The surface this antibody covers on KmtR, an HTH-type transcriptional regulator from an unclassified Streptomyces, is mostly helical. It combines an exposed tryptophan and several aliphatic side chains with polar and charged residues, including glutamates and arginines. The binder is an Fv, made of a heavy and a light variable domain. All structures and outcomes described here are model predictions, and none comes from an experiment.

Target sequence: MFALLADSTRLHLLWLLAQEEADVGTLSELCAASRTGVSQHLAKLRLAGLVDTRREGRHVVYRLTDGHLRRLVIEALSHADHRVTGAAAHD

Starting Fv: VH: EVQLVESGGGVVQPGGSLRLSCAASGFTAGNLTMHWVRQAPGKGLEWVSVIDFVENSKYYADSVKGRFSISRDDSKNSLYLQMNSLRTEDTALYYCAKDRLLLSPEDGRLAYRLHVWGQGTTVTVSS VL: QSVLTQPPSASGTPGQRVTISCSGSSSNIGSYYVNWYQQLPGTAPKLLIYSNNRRPSGVPDRFSGSKSGTSASLAISGLQSEDEADYYCAALDSSGGLVFGGGTKLTVL

This is the structural model for those sequences.
């Protein structure tokens, strides 16, 4: 798990999927990364059991596999980002 | 198709209260980052508040702190703004907006987008 | 007074290139991505540019954004009459809130 979280694009994908499910096209746009590259990252995440899929028409939609993973992703990325956000300003 | 519909606006005297609602439709329920943004007549946009997807953390513009309270009900895809101790300068068109937060690839800093907006609901505070 | 400073107006003729500036500080534009919003008369704002220079799907490539230091710029090439609108820059501020520019009314002559 931690090795999969070391890649910045894979972390961004997990961050986006923690908020809302998405297909490869949407994730490619939001990450500013190629569809092929995003698909390869998602395949690694799916093999590791971190994301799963469903079919919606012609699109494959990705989501995080469970709520515990979602919370882990949010805590990991929010903790790393706290010193540059306004979260501390509301104490 | 994603849509946001605000309601609950009206005319109220200074010191009064209103509760605004924003109903979201056309997307799968999830943890939402959502904003309130207002625009006084003939003026520019002013950010009011956000409730983010991270533990429902809430942030407010200084002009409304202590008077406004943001909340949401994820099961109904709805956002709320409780406005207390209203002042004439709170007169505005109030928009809700939906977000999906980005991270800067270089340093992991947050980036808001506000990519979906409603049409707004009007609040008038006058004596 | 807006935290981010924009000229109150701009103008151009069809086919021209127009730029709209947005000036901030190290606590906002200097540290965070800049977005631009278009507001056509009588309508809600629409995301035009995000992450300094990226266009959402459906936004023509004649709209472009850039950022340098604590300033940002929106450029509109091949100006068209339907581009007549108000334009707002926005960025996160280290105080924890989002800040908007005061807006620029673009007139197409």
């Amino acid at each position: 798990m931690f090795a999969l979280l070391a890649d910045s694009t894979r972390l961004h994908l997990l961050w986006l999927l923690a908020q809302e499910e998405a297909d490869v096209g949407t994730l490619s746009e939001l990450c500013a990364a190629s569809r092929t590259g995003v698909s390869q990252h998602l395949a690694k995440l799916r093999l590791a059991g971190l994301v799963d899929t469903r079919r919606e028409g012609r699109h494959v939609v990705y989501r995080l596999t469970d709520g515990h993973l979602r919370r882990l992703v949010i805590e990991a990325l929010s903790h790393a980002d706290h010193r540059v956000t306004g979260a501390a300003a509301h104490d | 198709e994603v849509q946001l519909v605000e309601s609950g606006g009206g005319v109220v005297q200074p010191g009064g209260s209103l509760r605004l609602s924003c109903a979201a439709s056309g997307f799968t329920a999830g943890n939402l980052t959502m904003h309130w943004v207002r625009q006084a007549p003939g003026k520019g946009l002013e950010w009011v508040s956000v409730i983010d997807f991270v533990e429902n953390s809430k942030y407010y513009a200084d002009s409304v702190k202590g008077r406004f309270s943001i909340s949401r009900d994820d099961s109904k895809n709805s956002l709320y703004l409780q406005m207390n101790s209203l002042r004439t300068e709170d007169t505005a068109l109030y928009y809700c907006a939906k977000d999906r937060l980005l991270l800067s690839p270089e340093d992991g800093r947050l980036a808001y987008r506000l990519h979906v907006w409603g049409q707004g609901t009007t609040v008038t505070v006058s004596s | 007074q807006s935290v981010l400073t924009q000229p109150p107006s701009a103008s151009g003729t069809p086919g021209q290139r127009v730029t709209i500036s947005c000036s901030g500080s190290s606590s906002n534009i200097g540290s965070y991505y800049v977005n631009w919003y278009q507001q056509l008369p009588g309508t809600a704002p629409k995301l035009l540019i995000y992450s300094n220079n990226r266009r959402p799907s459906g936004v023509p490539d004649r709209f472009s954004g850039s950022k340098s230091g604590t300033s940002a710029s929106l450029a509109i090439s091949g100006l068209q009459s339907e581009d007549e609108a108000d334009y707002y820059c926005a960025a996160l501020d280290s105080s924890g809130g989002l800040v908007f520019g005061g807006g620029t009314k673009l007139t197409v002559l």

Antibody residues carry the prefix H: or L: and are numbered sequentially along each chain. Residues without a prefix belong to the target.

In the starting model, CDR-H3 makes much of the contact. H:Leu101, H:Leu103 and H:Leu110 rest against Trp15, H:Leu102 meets Leu30, and H:Lys98 and H:Arg100 form salt bridges with Glu20. From CDR-H2, H:Phe53 and H:Val54 lie against Ile74, while L:Arg54 in CDR-L2 reaches Ala32. Each step mutates the parent, meaning the best design so far, and is judged against it.

The first step, H:Asn31→Ile + H:Lys98→Arg, is computed to be unfavorable. In the parent, H:Asn31 of CDR-H1 lies against Arg70, and H:Lys98 pairs with Glu20. The mutant cannot be placed reliably on the target, so its contacts are unknown. Isoleucine removes a polar amide and arginine reshapes a positive charge, and either could be responsible.

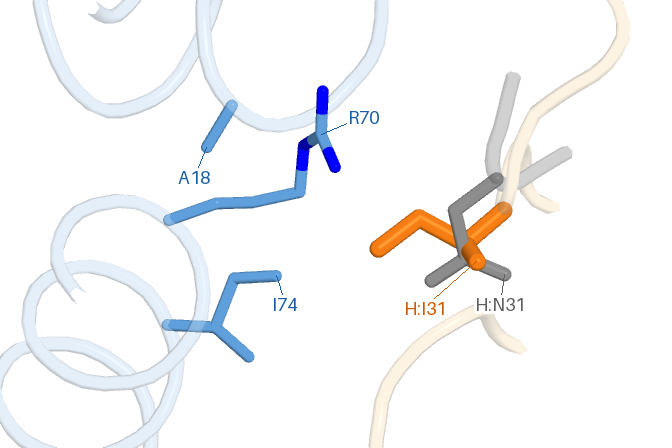
H:Asn31→Ile is shown with Ala18, Arg70 and Ile74, with the old side chain in gray, the new one in orange and target residues in blue. These views use one predicted model apiece and draw its polar contacts as dashes; the text goes by what most predictions agree on, which may be fewer bonds.

L:Gly96→Lys, in CDR-L3, is computed to be neutral. Neither glycine nor lysine keeps a stable contact with the target, so the added charge appears to have no partner. Elsewhere H:Arg100 gains a hydrogen bond to the Glu21 backbone, but the parent stays in place.

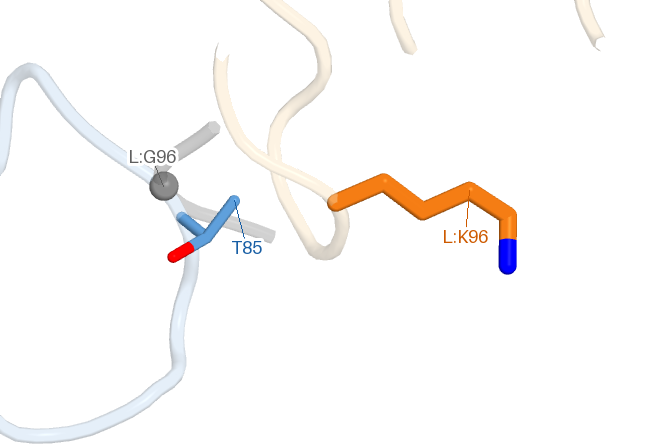
L:Gly96→Lys is shown with Thr85, with the old binder superimposed on the new pose.

With L:Pro56→Thr, the calculation again finds little difference. This CDR-L2 position only grazes Glu29, both before and after. Threonine offers a hydroxyl but makes no new interaction with it, and the mutation is not retained.

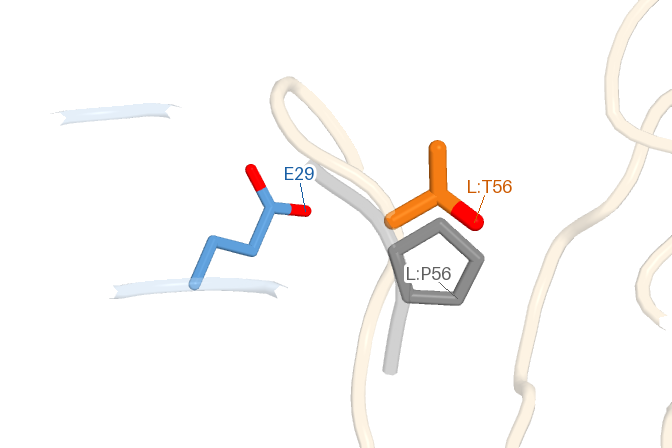
L:Pro56→Thr is shown with Glu29.

H:Arg100→Ala + H:Leu102→Ile is disfavored by the calculation. The parent's arginine lies along Leu16, Gln19, Glu20 and Leu30 while pairing with Glu20, and its leucine also contacts Leu30. Alanine removes most of one side chain, and isoleucine moves the branch of the other closer to the backbone. No dependable pose emerges, and the two effects cannot be separated.

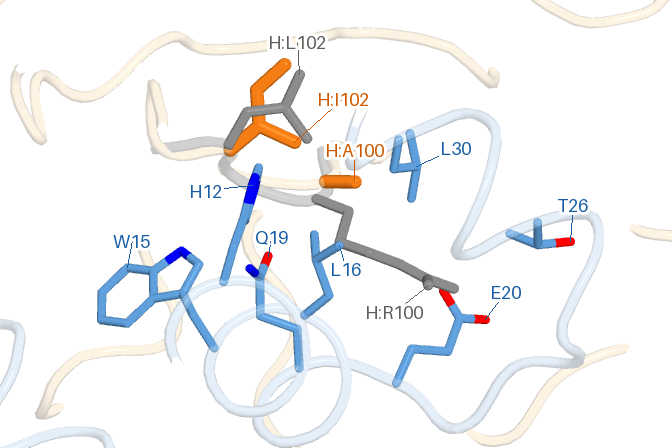
H:Arg100→Ala + H:Leu102→Ile is shown with His12, Trp15, Leu16, Gln19, Glu20, Thr26 and Leu30.

The next pair, H:Tyr59→Gly + H:Leu102→Tyr, is computed to be unfavorable. Glycine deletes the CDR-H2 ring that rests on Ala87, while tyrosine puts a larger, flat side chain where leucine meets Leu30. The mutant's placement is uncertain, so lost packing at one site and crowding at the other both remain possible.

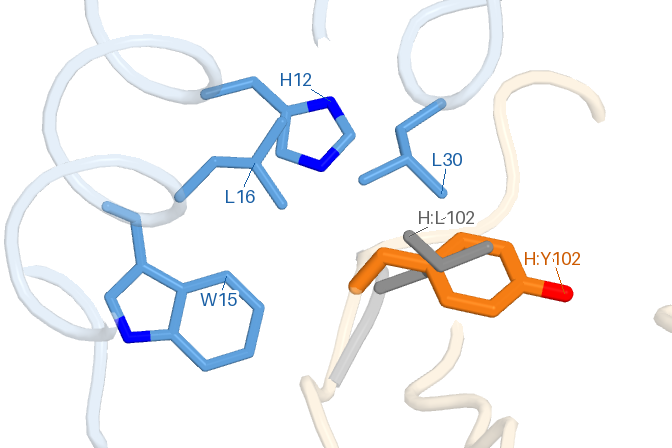
H:Leu102→Tyr is shown with His12, Trp15, Leu16 and Leu30.

For H:Phe27→Leu + H:Leu102→His, the computed outcome is strongly unfavorable. H:Phe27 in CDR-H1 only brushes Glu20, although a ring at this position often supports the loop itself. Histidine brings a polar ring to the nonpolar contact with Leu30. Either might disturb the interface, but there is no trustworthy pose to show how.

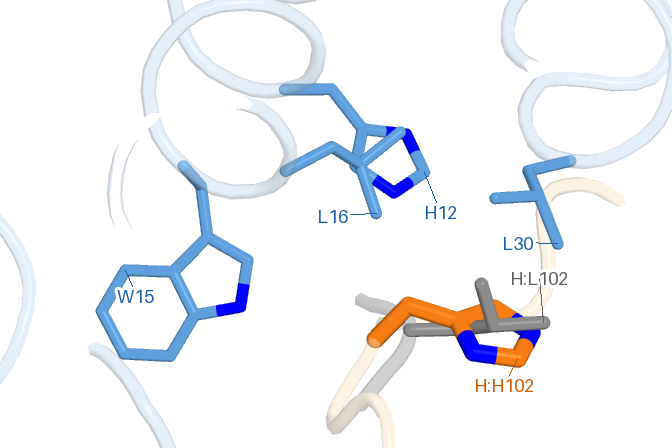
H:Leu102→His is shown with His12, Trp15, Leu16 and Leu30.

The calculation disfavors H:Arg100→Phe + H:Leu101→Phe. In the parent, H:Leu101 packs against Trp15, and its backbone hydrogen-bonds to Trp15 and Gln19. The mutations remove the neighboring arginine's charge and place bulky rings side by side in this closely engaged stretch of CDR-H3. They may be hard to accommodate, though the model settles on no clear pose.

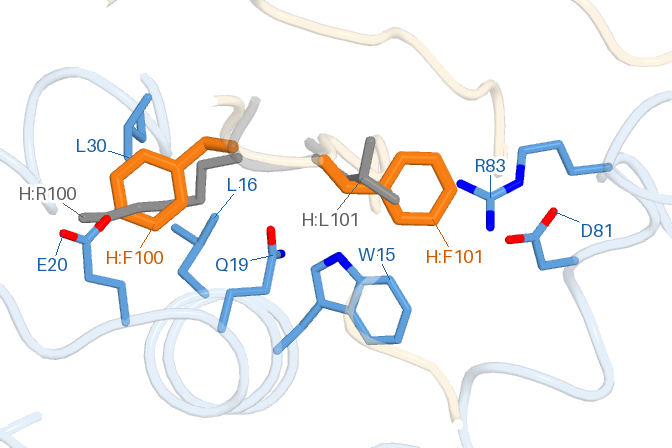
H:Arg100→Phe + H:Leu101→Phe is shown with Trp15, Leu16, Gln19, Glu20, Leu30, Asp81 and Arg83.

H:Leu32→Val + L:Tyr50→Phe is favored by the calculation and becomes the parent. In CDR-H1, the leucine has no lasting target contact, whereas valine lightly touches Gln19 and Glu20. In the light-chain framework, a glancing tyrosine contact with Glu29 and Leu30 becomes firmer packing by phenylalanine, perhaps because the ring sits closer without its hydroxyl. H:Arg100 also gains a hydrogen bond to the Glu21 backbone, and H:Glu55 no longer sits near the like-charged Glu75. The benefit belongs to the pair, since neither mutation is tested alone.

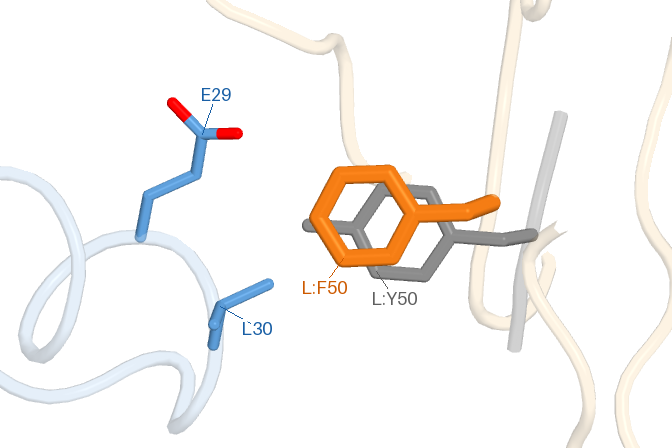
L:Tyr50→Phe is shown with Glu29 and Leu30.

L:Ser57→Arg leaves the computed outcome about the same and is not carried forward. The backbone hydrogen bond from this CDR-L2 position to Glu29 persists, arginine adds a salt bridge to the same residue, and H:Tyr59 picks up Thr85. A surface ion pair can cost about as much in lost hydration and flexibility as it returns, which may be the case here.

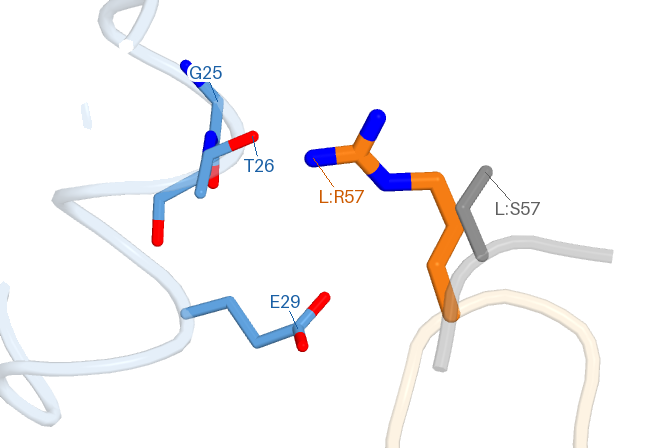
L:Ser57→Arg is shown with Gly25, Thr26 and Glu29.

Neutralizing a CDR-H3 charge with H:Asp107→Asn makes no appreciable difference to the calculation. The aspartate's faint contact with Val84 disappears, and H:Glu55 returns to the vicinity of Glu75. The position seems peripheral, and the parent keeps its aspartate.

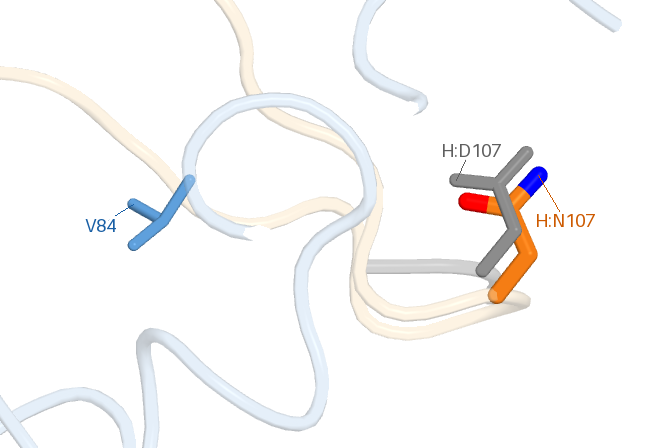
H:Asp107→Asn is shown with Val84.

H:Leu101→Thr is computed to be favorable. Threonine gives up leucine's packing against Trp15 but preserves the backbone hydrogen bonds to Trp15 and Gln19. The pose shifts, bringing H:Val32 against Gln19 and H:Leu103 against His12, while H:Arg100 loses its packing with Leu16 and Gln19 and its bond to Glu21. A plausible reading is that this position works mainly through its backbone, and a smaller side chain lets the surrounding loops settle better. This design is the new parent.

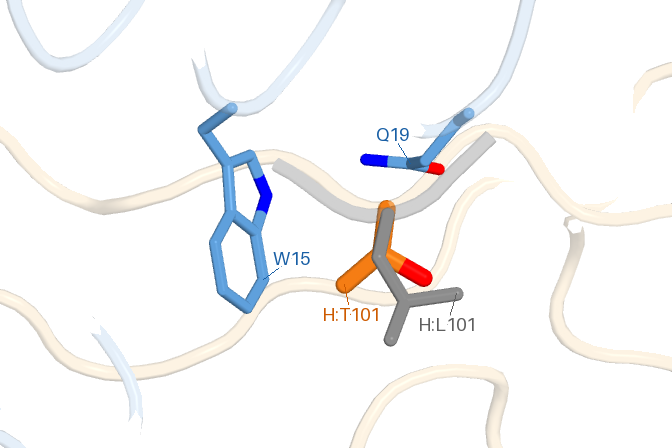
H:Leu101→Thr is shown with Trp15 and Gln19.

H:Leu102→Phe + L:Ser57→Ala is strongly disfavored by the calculation. Alanine retains the backbone bond to Glu29, but phenylalanine leaves Leu30 for His12, and the binder moves. H:Leu103 loses its backbone bond to His12, H:Arg100 its bond to the Glu20 backbone, and H:Val54 its contact with Trp15. New packing on Leu11, Leu16 and Asp81 evidently does not compensate. Suspicion falls on H:102, as its other replacements also fare poorly, although each comes with a second mutation.

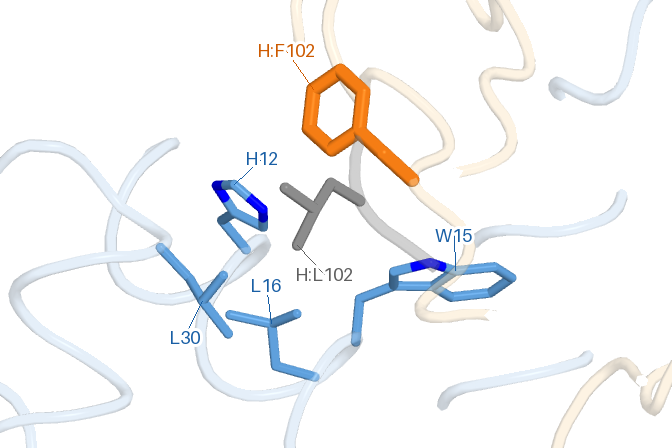
H:Leu102→Phe is shown with His12, Trp15, Leu16 and Leu30.

In CDR-H1, H:Asn31→Trp + H:Val32→Tyr is computed to be highly unfavorable. By now the parent's asparagine packs against Arg70 and hydrogen-bonds to it through both backbone and side chain, whereas tryptophan merely skims Gln19 and Arg70. Tyrosine trades valine's Gln19 contact for packing and a hydrogen bond at Glu20. H:Leu102 gains contact with His12, but H:Arg100 no longer packs on Glu20, nor H:Val54 on Trp15. The large rings appear to displace more useful interactions than they create.

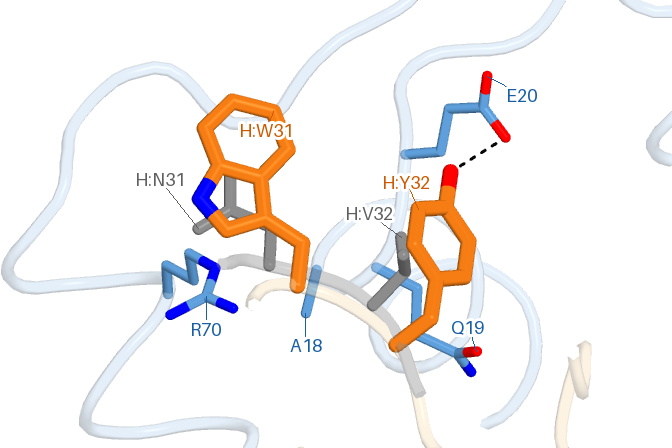
H:Asn31→Trp + H:Val32→Tyr is shown with Ala18, Gln19, Glu20 and Arg70.

The calculation is indifferent to H:Pro105→Leu, so the parent stands. Proline at this CDR-H3 position has no consistent target contact, while leucine reaches Ser8, Leu11 and His12. At the same time H:Leu103 loses its packing against His12, so the new contacts may partly just replace an existing one.

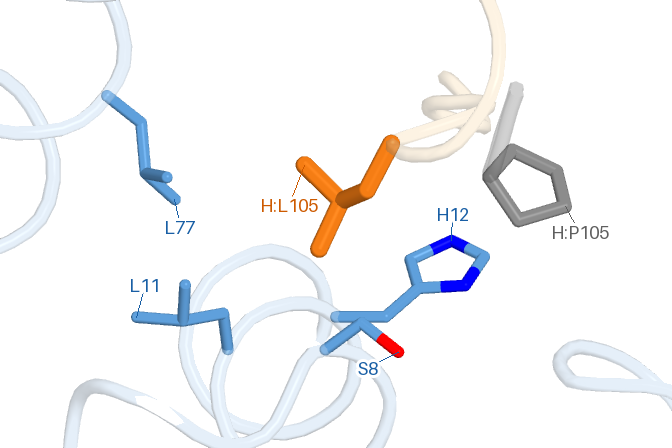
H:Pro105→Leu is shown with Ser8, Leu11, His12 and Leu77, with the old binder overlaid on the new pose.

H:Val54→Ile + H:Arg113→Leu is favored by the calculation and takes over as parent. Isoleucine keeps valine's contacts with Trp15 and Ile74, extends to Ser78 and gains a backbone hydrogen bond to Arg71. In CDR-H3, H:113 gives up a salt bridge with Glu29, and its packing on Leu30 fades to a light touch. As the pose adjusts, H:Leu103 packs on Leu77 instead of His12, and H:Arg100 loses its packing on Glu20 and its bond to that residue's backbone. Better filling of the nonpolar patch is a reasonable explanation, but neither mutation is isolated.

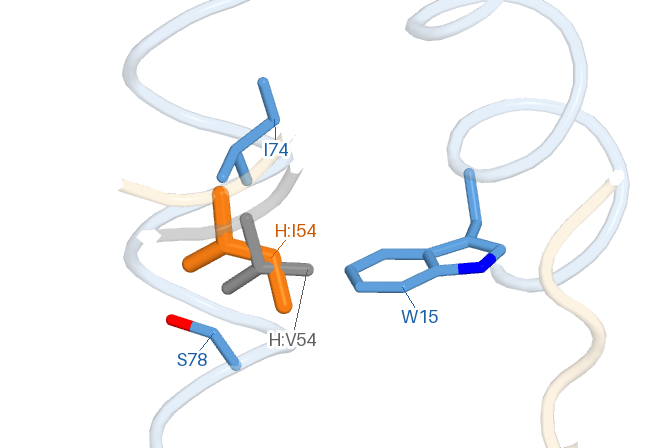
H:Val54→Ile is shown with Trp15, Ile74 and Ser78.

H:Arg100→Val is computed to be roughly neutral and is not adopted. The salt bridge with Glu20 and the packing on Leu30 give way to slight contacts with Leu16, Gln19 and Leu30. In this parent, then, the arginine is replaceable, perhaps because it has already shed many of its original contacts. The earlier double mutants involving H:100 therefore cannot simply be blamed on lost charge.

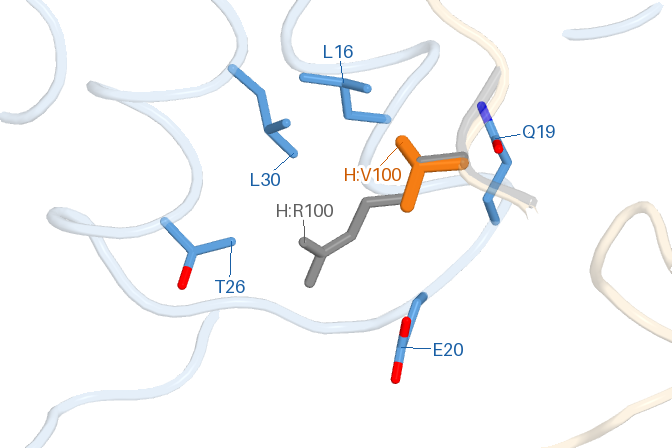
H:Arg100→Val is shown with Leu16, Gln19, Glu20, Thr26 and Leu30.

H:Thr101→Leu + L:Leu92→Ala is disfavored by the calculation. Restoring leucine recovers its packing against Trp15 and keeps the backbone bonds, but H:Ile54 loses Ser78. L:92, in CDR-L3, has no persistent target contact in either form, though an indirect effect is possible. The result agrees with the earlier preference for threonine at H:101.

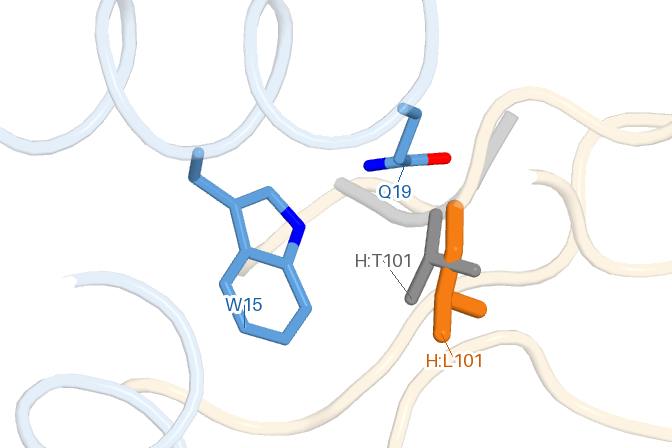
H:Thr101→Leu is shown with Trp15 and Gln19.

The best design overall carries H:Leu32→Val + H:Val54→Ile + H:Leu101→Thr + H:Arg113→Leu + L:Tyr50→Phe. The calculation strongly favors it over the starting Fv, and its interface is predicted with confidence.

Final Fv: VH: EVQLVESGGGVVQPGGSLRLSCAASGFTAGNVTMHWVRQAPGKGLEWVSVIDFIENSKYYADSVKGRFSISRDDSKNSLYLQMNSLRTEDTALYYCAKDRTLLSPEDGRLAYLLHVWGQGTTVTVSS VL: QSVLTQPPSASGTPGQRVTISCSGSSSNIGSYYVNWYQQLPGTAPKLLIFSNNRRPSGVPDRFSGSKSGTSASLAISGLQSEDEADYYCAALDSSGGLVFGGGTKLTVL

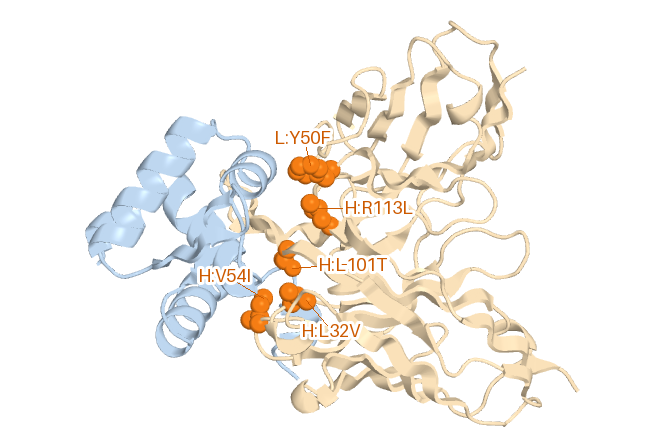
The whole final complex is shown with the target in pale blue, the binder in pale orange and the side chains that differ from the start as orange spheres.

For this target, the predictions favor nonpolar coverage of Trp15 and its helical neighbors Ile74 and Leu77. The aromatic H:Phe53 and the aliphatic H:Ile54, H:Leu103 and H:Leu110 provide it, with H:Leu102 covering Leu30 nearby. Backbone hydrogen bonds run from H:101 to Trp15 and Gln19, from H:103 to His12, from H:54 to Arg71 and from H:110 to Asp81. At H:101, compact threonine is preferred to leucine, the one gain traced to a single mutation.

Around this center, the favored design has a small polar H:Asn31 at Arg70, a short H:Val32 at Gln19, and L:Phe50 against Glu29, which CDR-L2 also holds by hydrogen bonds. H:Lys98 and H:Arg100 pair with Glu20, though valine serves about as well at H:100, and an added salt bridge to Glu29 brings no predicted gain in affinity.

The predictions argue against large rings at H:31 and H:32, adjacent rings at H:100 and H:101, and replacing H:Leu102, with the caveat that all of this evidence comes from double mutants. Changes at the rim, including L:56, L:96, H:105 and H:107, make little computed difference. What the calculation favors are modest changes in side-chain size and shape that preserve the backbone hydrogen bonds around Trp15.